The binder covers a mixed surface on a helix-turn-helix domain-containing protein from Nitrospirota: a hydrophobic patch assembled from a helix, strands and adjoining loops, with charged side chains around it. The structures and binding effects described here are model predictions, and experiments might show something different.

Target sequence: MSTLPLSLRQKDGVVERHQLEGNDPSDRYFSRAILVSRVAQGYLAKLTYEALAVEGQTYPTIAATVSSAVDKLRELGFRRMRTRPNFKGRRYLAEKETWIEYLDP

The binder is a nanobody of 117 residues, starting from this sequence: QLQLVESGGGLVQAGGSMRLSCAASGSSSISIDGWHRQAPGKQRELVAAIFGGGTTYDDSVKGRFTISRDNTKNTVYLQMNSLKVEDTAVYYCARAVFRRRGASTYWGQGTQVTVSS

The predicted pose of the binder on its target:
């Protein structure tokens, strides 16, 4: 039986969506989604801002992969960033989750 | 009118090195500069980006590729070392320009990089 590559099909599905807010390098407010997928070695966060398609590092925890993706934006001049989960699977979390705030350099 | 022109691509043996250049013409503003690539049958992916002194890289090229910028020439470079067949793609430079109304991304036409075994 032929299936899609295992690394793409079974362990790469999106398990959480996180809201990311902050200021871009020109100090304008932005809001984007971070998509967290289960992968072979843990979790992987992905986000897009304009042409920037940023991936975090793979980590055993969702918080770590999300933080690693935010770190890449911080290196590129994004500031005052905060995240919170807003979907777990398909379940909307109704803005009840606490924000994680990320320090500026 | 901002225009981006890539140069420096071509054919190279695996393990070799190549430097891409992206010359920008037009007004300067606050910008993030980047290199993207698209292999046949695949989606365009970010390779590297630079803003001020900060950089970020796709994990597959970290340690092998270096992005840099010469502000006096308004030019961004991608130094590619230890090239692999998997690095074969059309490489595009991009500039995300930040203005009062938001950000706009400008793209070059692309330059082919072919890595042969």
């Amino acid at each position: 039986m032929s299936t899609l590559p295992l690394s793409l099909r079974q362990k790469d599905g999106v398990v959480e969506r996180h809201q990311l807010e902050g200021n871009d390098p020109s100090d304008r407010y932005f809001s984007r989604a971070i998509l967290v997928s289960r992968v072979a070695q843990g979790y992987l966060a992905k986000l897009t801002y304009e042409a920037l398609a940023v991936e975090g590092q793979t980590y055993p925890t969702i918080a770590a992969t999300v933080s690693s993706a935010v770190d890449k934006l911080r290196e590129l001049g994004f500031r005052r960033m905060r995240t919170r989960p807003n979907f777990k699977g398909r379940r909307y979390l109704a803005e009840k989750e606490t924000w994680i705030e990320y320090l500026d350099p | 009118q901002l225009q981006l022109v890539e140069s420096g691509g071509g054919l190279v043996q695996a393990g070799g090195s190549m430097r891409l250049s992206c010359a920008a013409s037009g007004s300067s503003s606050i910008s993030i500069d980047g290199w993207h690539r698209q292999a046949p049958g695949k989606q365009r992916e970010l390779v590297a980006a630079i803003f001020g002194g900060g950089t970020t890289y796709d994990d597959s090229v970290k340690g092998r590729f270096t992005i840099s910028r010469d502000n006096t020439k308004n030019t961004v470079y991608l130094q590619m070392n230890s090239l692999k067949v998997e690095d074969t793609a059309v490489y595009y430079c991009a500039r995300a320009v930040f203005r009062r109304r938001g950000a706009s991304t400008y793209w070059g036409q692309g330059t082919q990089v072919t890595v042969s075994s």

Numbering runs sequentially along each chain, without an antibody scheme. The binder's CDR1 and CDR2 sit over target Pro25 and Leu76, while CDR3 lies along target Arg28, Tyr49 and Glu50. The framework joins in, covering target Ala51 and Leu52 and forming a salt bridge to target Lys72. Each variant is built on the current lead, initially the starting design.

## Serine at 102

If the binder takes on serine in place of Gly102, its engagement with the target will likely be impaired. This CDR3 glycine only grazes target Arg28, and the serine variant has no reliable bound arrangement. The loop may need glycine's backbone freedom, so glycine stays.

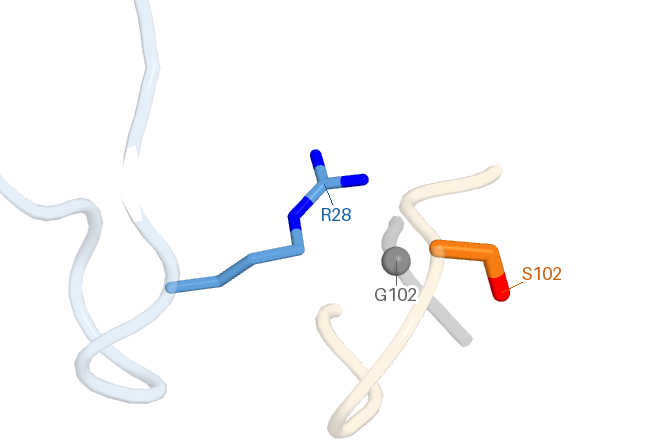
Serine (orange) in place of binder Gly102 (gray), with target Arg28 in blue. Throughout, dashed lines are the polar contacts of just the one model drawn; the text counts only contacts that most of the models share.

## Tyrosine at 101

With tyrosine in place of Arg101, the predicted bond with the target is weaker than in the current lead. The arginine, also in CDR3, has no steady partner on the target, and the tyrosine cannot be placed with confidence. Arginine is kept, though the contacts do not explain the preference.

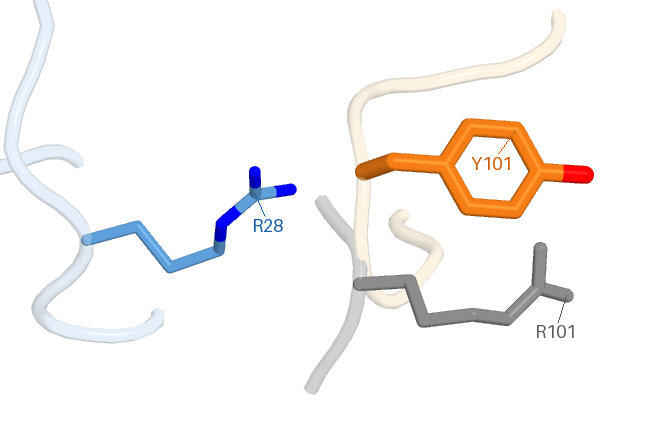
Tyrosine in place of binder Arg101, with target Arg28.

## Asparagine at 49

Asparagine in place of Ala49, when put into the current lead, shifts predicted binding unfavorably. The CDR2 alanine rests its methyl group against target Leu76. Asparagine's position is uncertain, but a larger, polar group probably suits that hydrophobic neighbor poorly. Alanine remains.

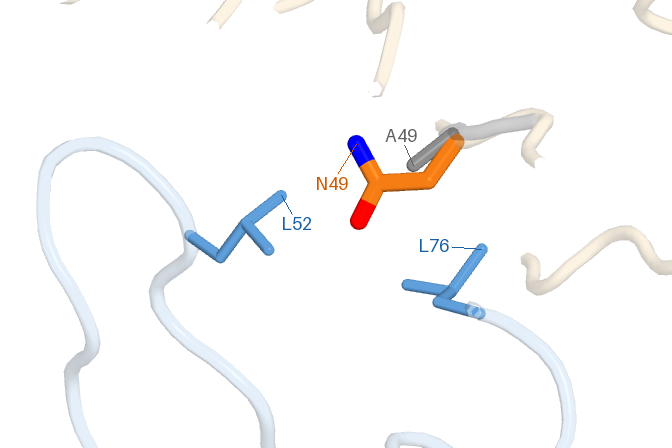
Asparagine in place of binder Ala49, laid onto the earlier pose beside target Leu52 and Leu76.

## Serine at 32

If serine goes in place of Ile32, engagement will likely be severely impaired. This CDR1 isoleucine reaches target Pro25, Leu52, Leu76 and Phe78, spanning the hydrophobic patch. The variant finds no convincing fit, presumably because a short, polar side chain cannot cover that surface, and it is dropped.

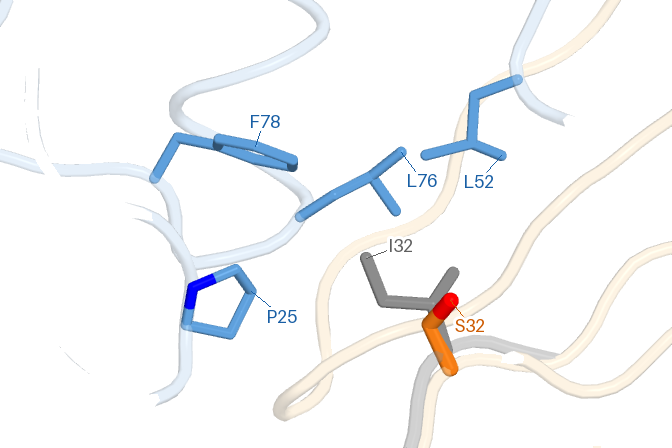
Serine in place of binder Ile32, laid onto the earlier pose with target Pro25, Leu52, Leu76 and Phe78.

## Proline at 103

In the variant with proline in place of Ala103, the computed bond is stronger than in the current lead. The CDR3 alanine touches target Glu50; proline keeps that contact and adds target Tyr49, while binder Thr105 gains a hydrogen bond to Glu50. The ring plausibly supplies packing surface and steadies the loop. This variant becomes the current lead.

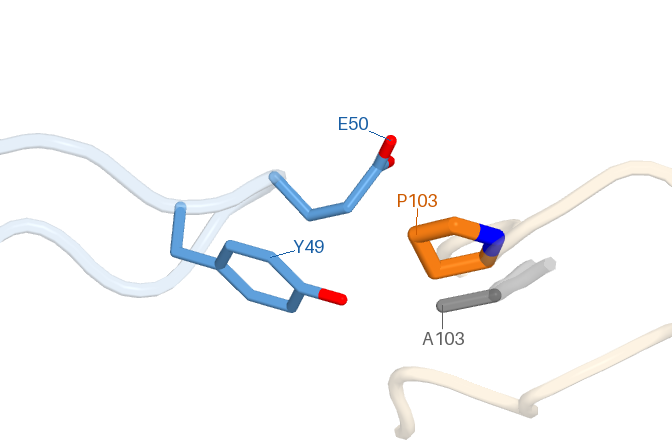
Proline in place of binder Ala103, with target Tyr49 and Glu50.

## Phenylalanine at 49

Phenylalanine in place of Ala49 shifts predicted binding sharply for the worse. Alanine's contact with target Leu76 gives way to an uncertain arrangement. Since a hydrophobic replacement loses as well as a polar one, limited room is the likelier problem. The lead keeps alanine.

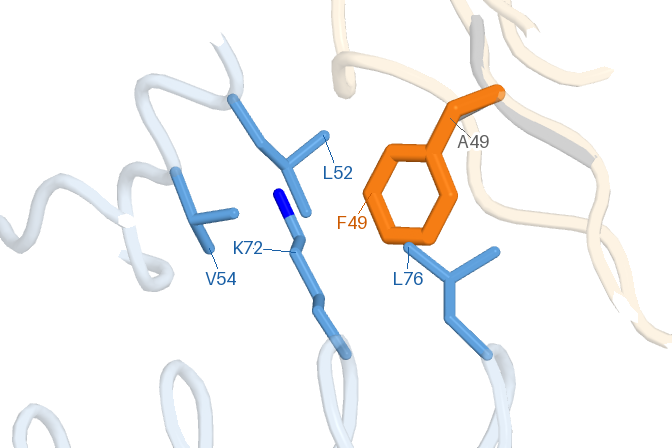
Phenylalanine in place of binder Ala49, laid onto the earlier pose with target Leu52, Val54, Lys72 and Leu76.

## Tyrosine at 31

If the binder takes on tyrosine in place of Ser31, its engagement will likely be greatly enhanced. Neither residue at this CDR1 position holds a steady target contact. Elsewhere, binder Thr56 picks up target Lys72, binder Ile32 loses target Pro25 and Phe78, and binder Phe98 loses target Ser26. These shifts do not explain so large a gain, which may come indirectly through loop shape. Tyrosine is carried forward.

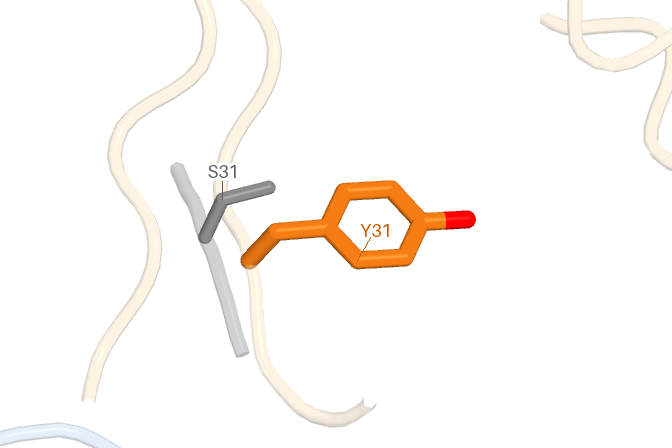
Tyrosine in place of binder Ser31, with no target residue near enough to draw.

## Tryptophan at 49

With tryptophan in place of Ala49, the modelled bond is far weaker than in the current lead. Where alanine tucks against target Leu76, the indole has no dependable placement. All three larger side chains lose here, which suggests a tight space, and alanine is retained.

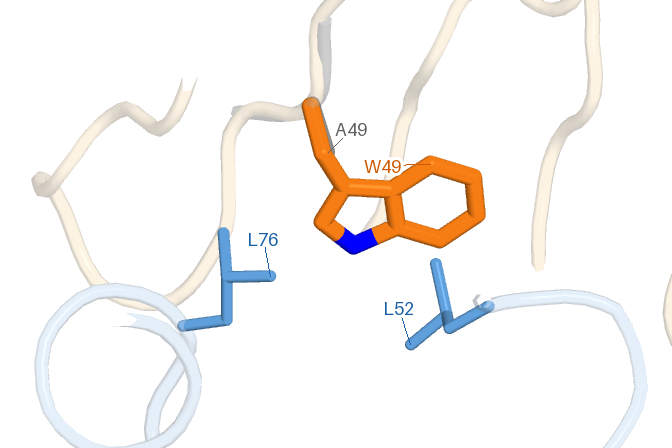
Tryptophan in place of binder Ala49, laid onto the earlier pose near target Leu52 and Leu76.

## Phenylalanine at 103

Phenylalanine in place of Pro103, introduced into the current lead, moves expected binding strongly downward. Proline lies against target Tyr49 and Glu50, whereas the variant's binding geometry is unresolved. An aromatic partner for the tyrosine is chemically reasonable, but it may be too bulky or leave the loop less constrained. Proline stays.

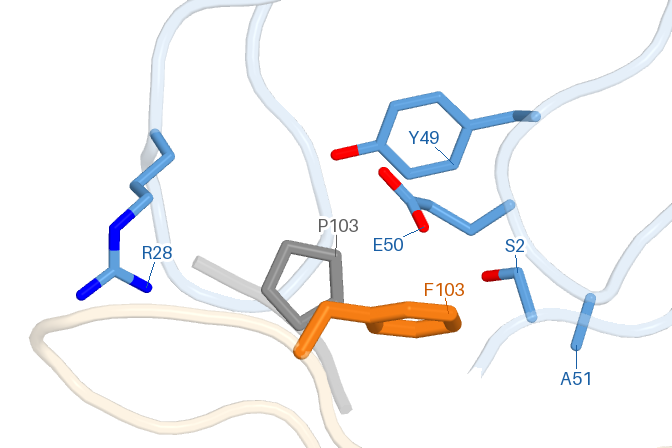
Phenylalanine in place of binder Pro103, with target Arg28, Tyr49, Glu50 and Ala51.

## Aspartate at 56

If aspartate stands in place of Thr56, engagement will likely be badly impaired. The CDR2 threonine leans on target Lys72 and Leu76. Aspartate could in principle pair with the lysine, but no trustworthy complex emerges, perhaps because burying a charge beside the leucine costs too much. Threonine is kept.

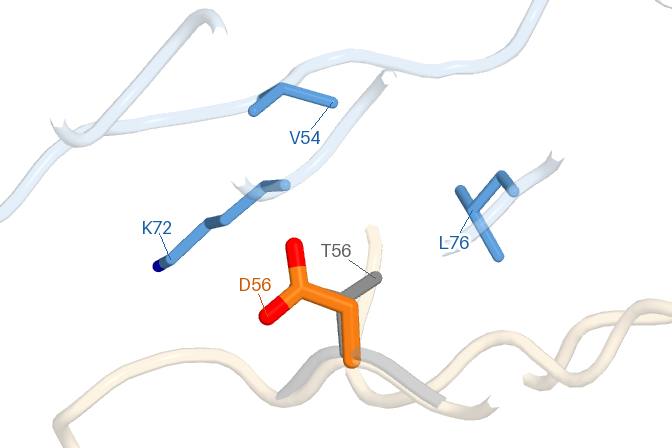
Aspartate in place of binder Thr56, laid onto the earlier pose with target Val54, Lys72 and Leu76.

## Lysine at 58, isoleucine at 103

With lysine in place of Asp58 and isoleucine in place of Pro103, the predicted bond is much weaker than in the current lead. In CDR2, lysine turns a like-charge approach to target Glu55 into a salt bridge. Isoleucine still meets target Tyr49 and Glu50, but binder Phe98 loses target Phe78. Giving up proline's constraint may outweigh the better charge pairing, although neither replacement is tested alone. Both are discarded.

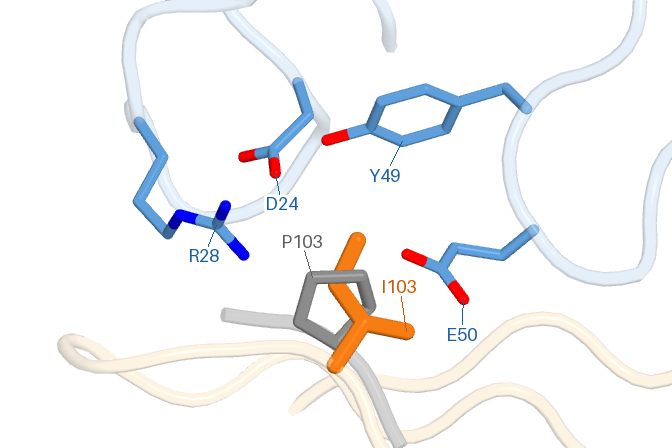
Isoleucine in place of binder Pro103, with target Asp24, Arg28, Tyr49 and Glu50.

## Serine at 51, asparagine at 56

Serine in place of Phe51, together with asparagine in place of Thr56, shifts computed binding very unfavorably. The CDR2 phenylalanine covers target Pro25, Leu76 and Gly77, of which serine retains only Leu76. Serine and asparagine form hydrogen bonds to the target backbone at Leu76 and Lys72, respectively. However, that lysine loses its backbone hydrogen bond with binder Tyr57 and its salt bridge with binder Asp59. The new polar contacts apparently cannot repay these losses, and the pair is set aside.

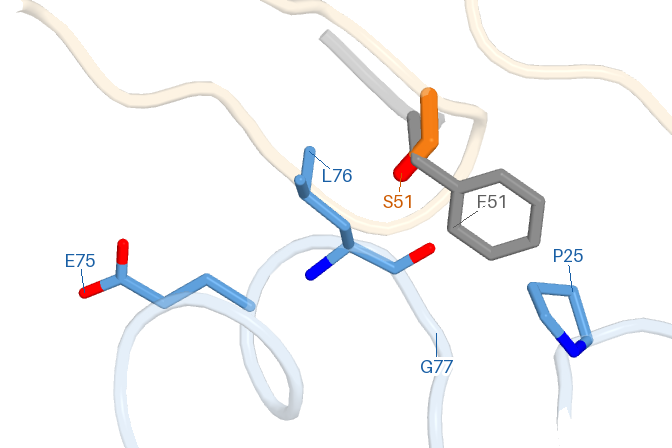
Serine in place of binder Phe51, with target Pro25, Glu75, Leu76 and Gly77.

## Tyrosine at 103, leucine at 105

If the binder takes on tyrosine in place of Pro103 and leucine in place of Thr105, engagement will likely suffer greatly. The original CDR3 pair covers target Tyr49, Glu50 and Ala51; the new pair has no well-defined position. The loss echoes phenylalanine at 103, though leucine may share the responsibility. Neither is adopted.

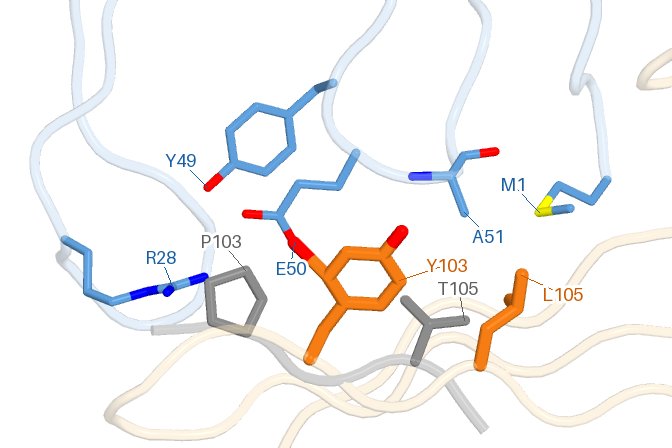
Tyrosine and leucine in place of binder Pro103 and Thr105, with target Arg28, Tyr49, Glu50 and Ala51.

## Isoleucine at 98

In the variant with isoleucine in place of Phe98, the expected bond is far weaker than in the current lead. This CDR3 ring sits among target Asp24, Pro25, Tyr49 and Phe78. Isoleucine is also hydrophobic yet yields no reliable fit, so the ring's reach and flat face probably matter. Phenylalanine remains.

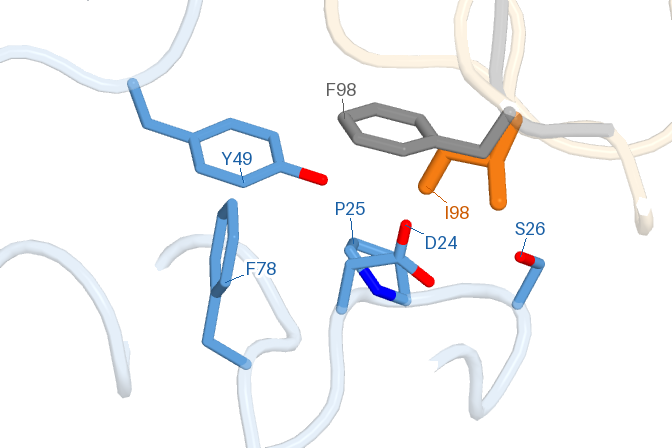
Isoleucine in place of binder Phe98, laid onto the earlier pose with target Asp24, Pro25, Tyr49 and Phe78.

## Leucine at 96, glycine at 99

Leucine in place of Ala96 and glycine in place of Arg99, both in CDR3, shift predicted binding favorably. Alanine has no steady contact, whereas leucine reaches target Tyr49, Glu50 and Leu52. Arginine only brushes target Ser26 and Arg28, while glycine makes a backbone hydrogen bond to Arg28. Target Phe78 also trades binder Phe98 for binder Ile32. Added packing and a more pliable backbone could each contribute, and both replacements enter the current lead.

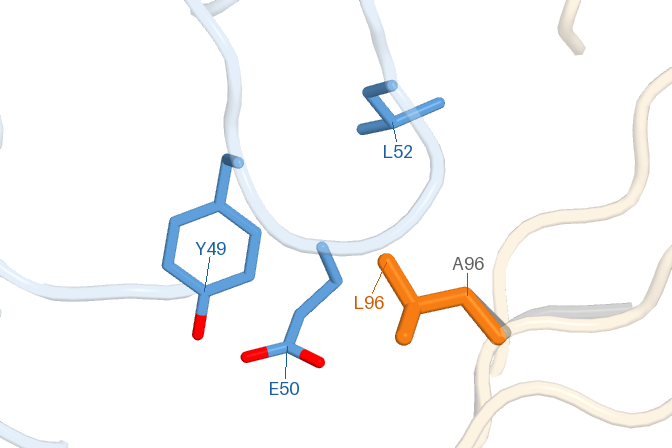
Leucine in place of binder Ala96, with target Tyr49, Glu50 and Leu52.

## Proline at 96

If proline goes in place of Leu96, engagement will likely be heavily impaired. Leucine's contacts with target Tyr49, Glu50 and Leu52 give way to a poorly defined complex. Proline has less reach and no backbone amide hydrogen, so it may both leave a gap and distort the base of CDR3. Leucine stays.

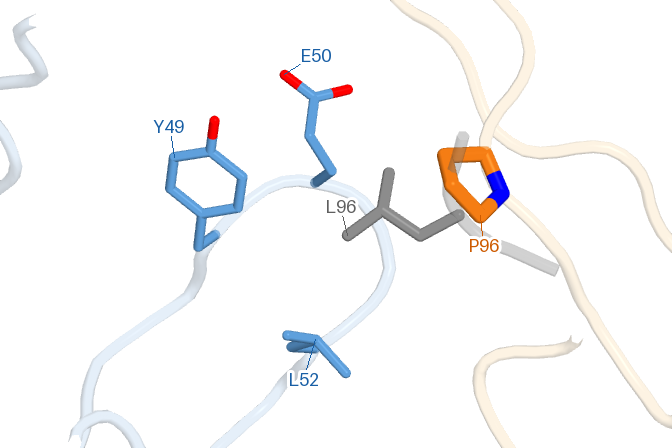
Proline in place of binder Leu96, laid onto the earlier pose with target Tyr49, Glu50 and Leu52.

## Leucine at 30, asparagine at 56

With leucine in place of Ile30 and asparagine in place of Thr56, the modelled bond is weaker than in the current lead. In CDR1, leucine touches target Pro25 and Ser26 just as isoleucine does. Asparagine keeps threonine's contacts with target Lys72 and Leu76 and adds a hydrogen bond to the Lys72 backbone. Nothing in these contacts accounts for the loss, and neither replacement is kept.

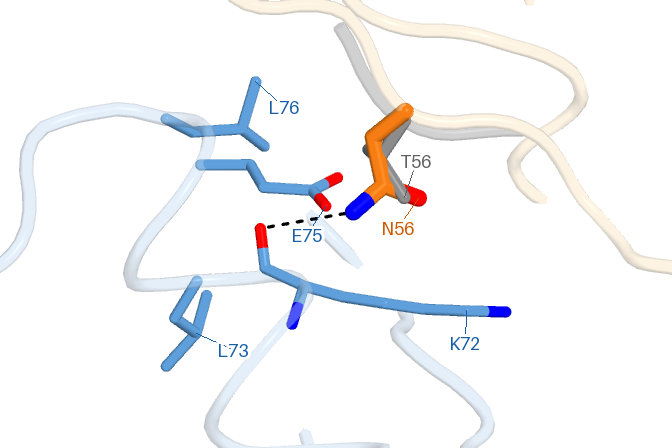
Asparagine in place of binder Thr56, with target Lys72, Leu73, Glu75 and Leu76.

## What the target wants

The best design of the series carries Tyr31, Leu96, Gly99 and Pro103. It is predicted to bind far better than the start, with a confidently modelled interface.

Its sequence is: QLQLVESGGGLVQAGGSMRLSCAASGSSSIYIDGWHRQAPGKQRELVAAIFGGGTTYDDSVKGRFTISRDNTKNTVYLQMNSLKVEDTAVYYCARLVFGRRGPSTYWGQGTQVTVSS

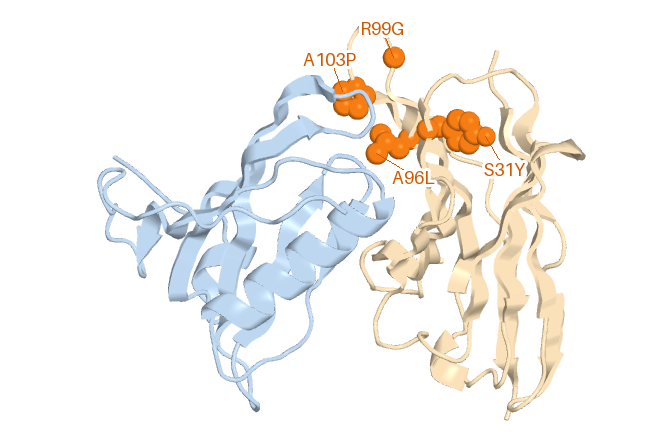
The final complex, with the target in pale blue, the binder in pale orange and side chains that differ from the start as orange spheres.

The predictions favor close hydrophobic cover of target Pro25, Tyr49, Leu52, Leu76 and Phe78. On the binder, that means isoleucine at 32, an aromatic ring at 98 and a small alanine at 49. Phenylalanine at 51 and leucine at 96 fit the same picture, though the evidence for them comes wholly or partly from paired replacements. CDR3 does best with proline at 103, glycine at 102, arginine at 101 and, alongside Leu96, glycine at 99. Tyrosine at 31 is strongly favored despite lacking a steady contact.

Around that core, the favored design keeps its framework against target Ala51 and holds target Lys72 through binder Thr56, Tyr57 and Asp59. The predictions argue against bulk at 49, aromatics at 103, proline at 96, aspartate at 56 and small polar residues over the hydrophobic patch. They also advise against judging a variant by one new hydrogen bond or salt bridge, since several variants gain one and still fare worse.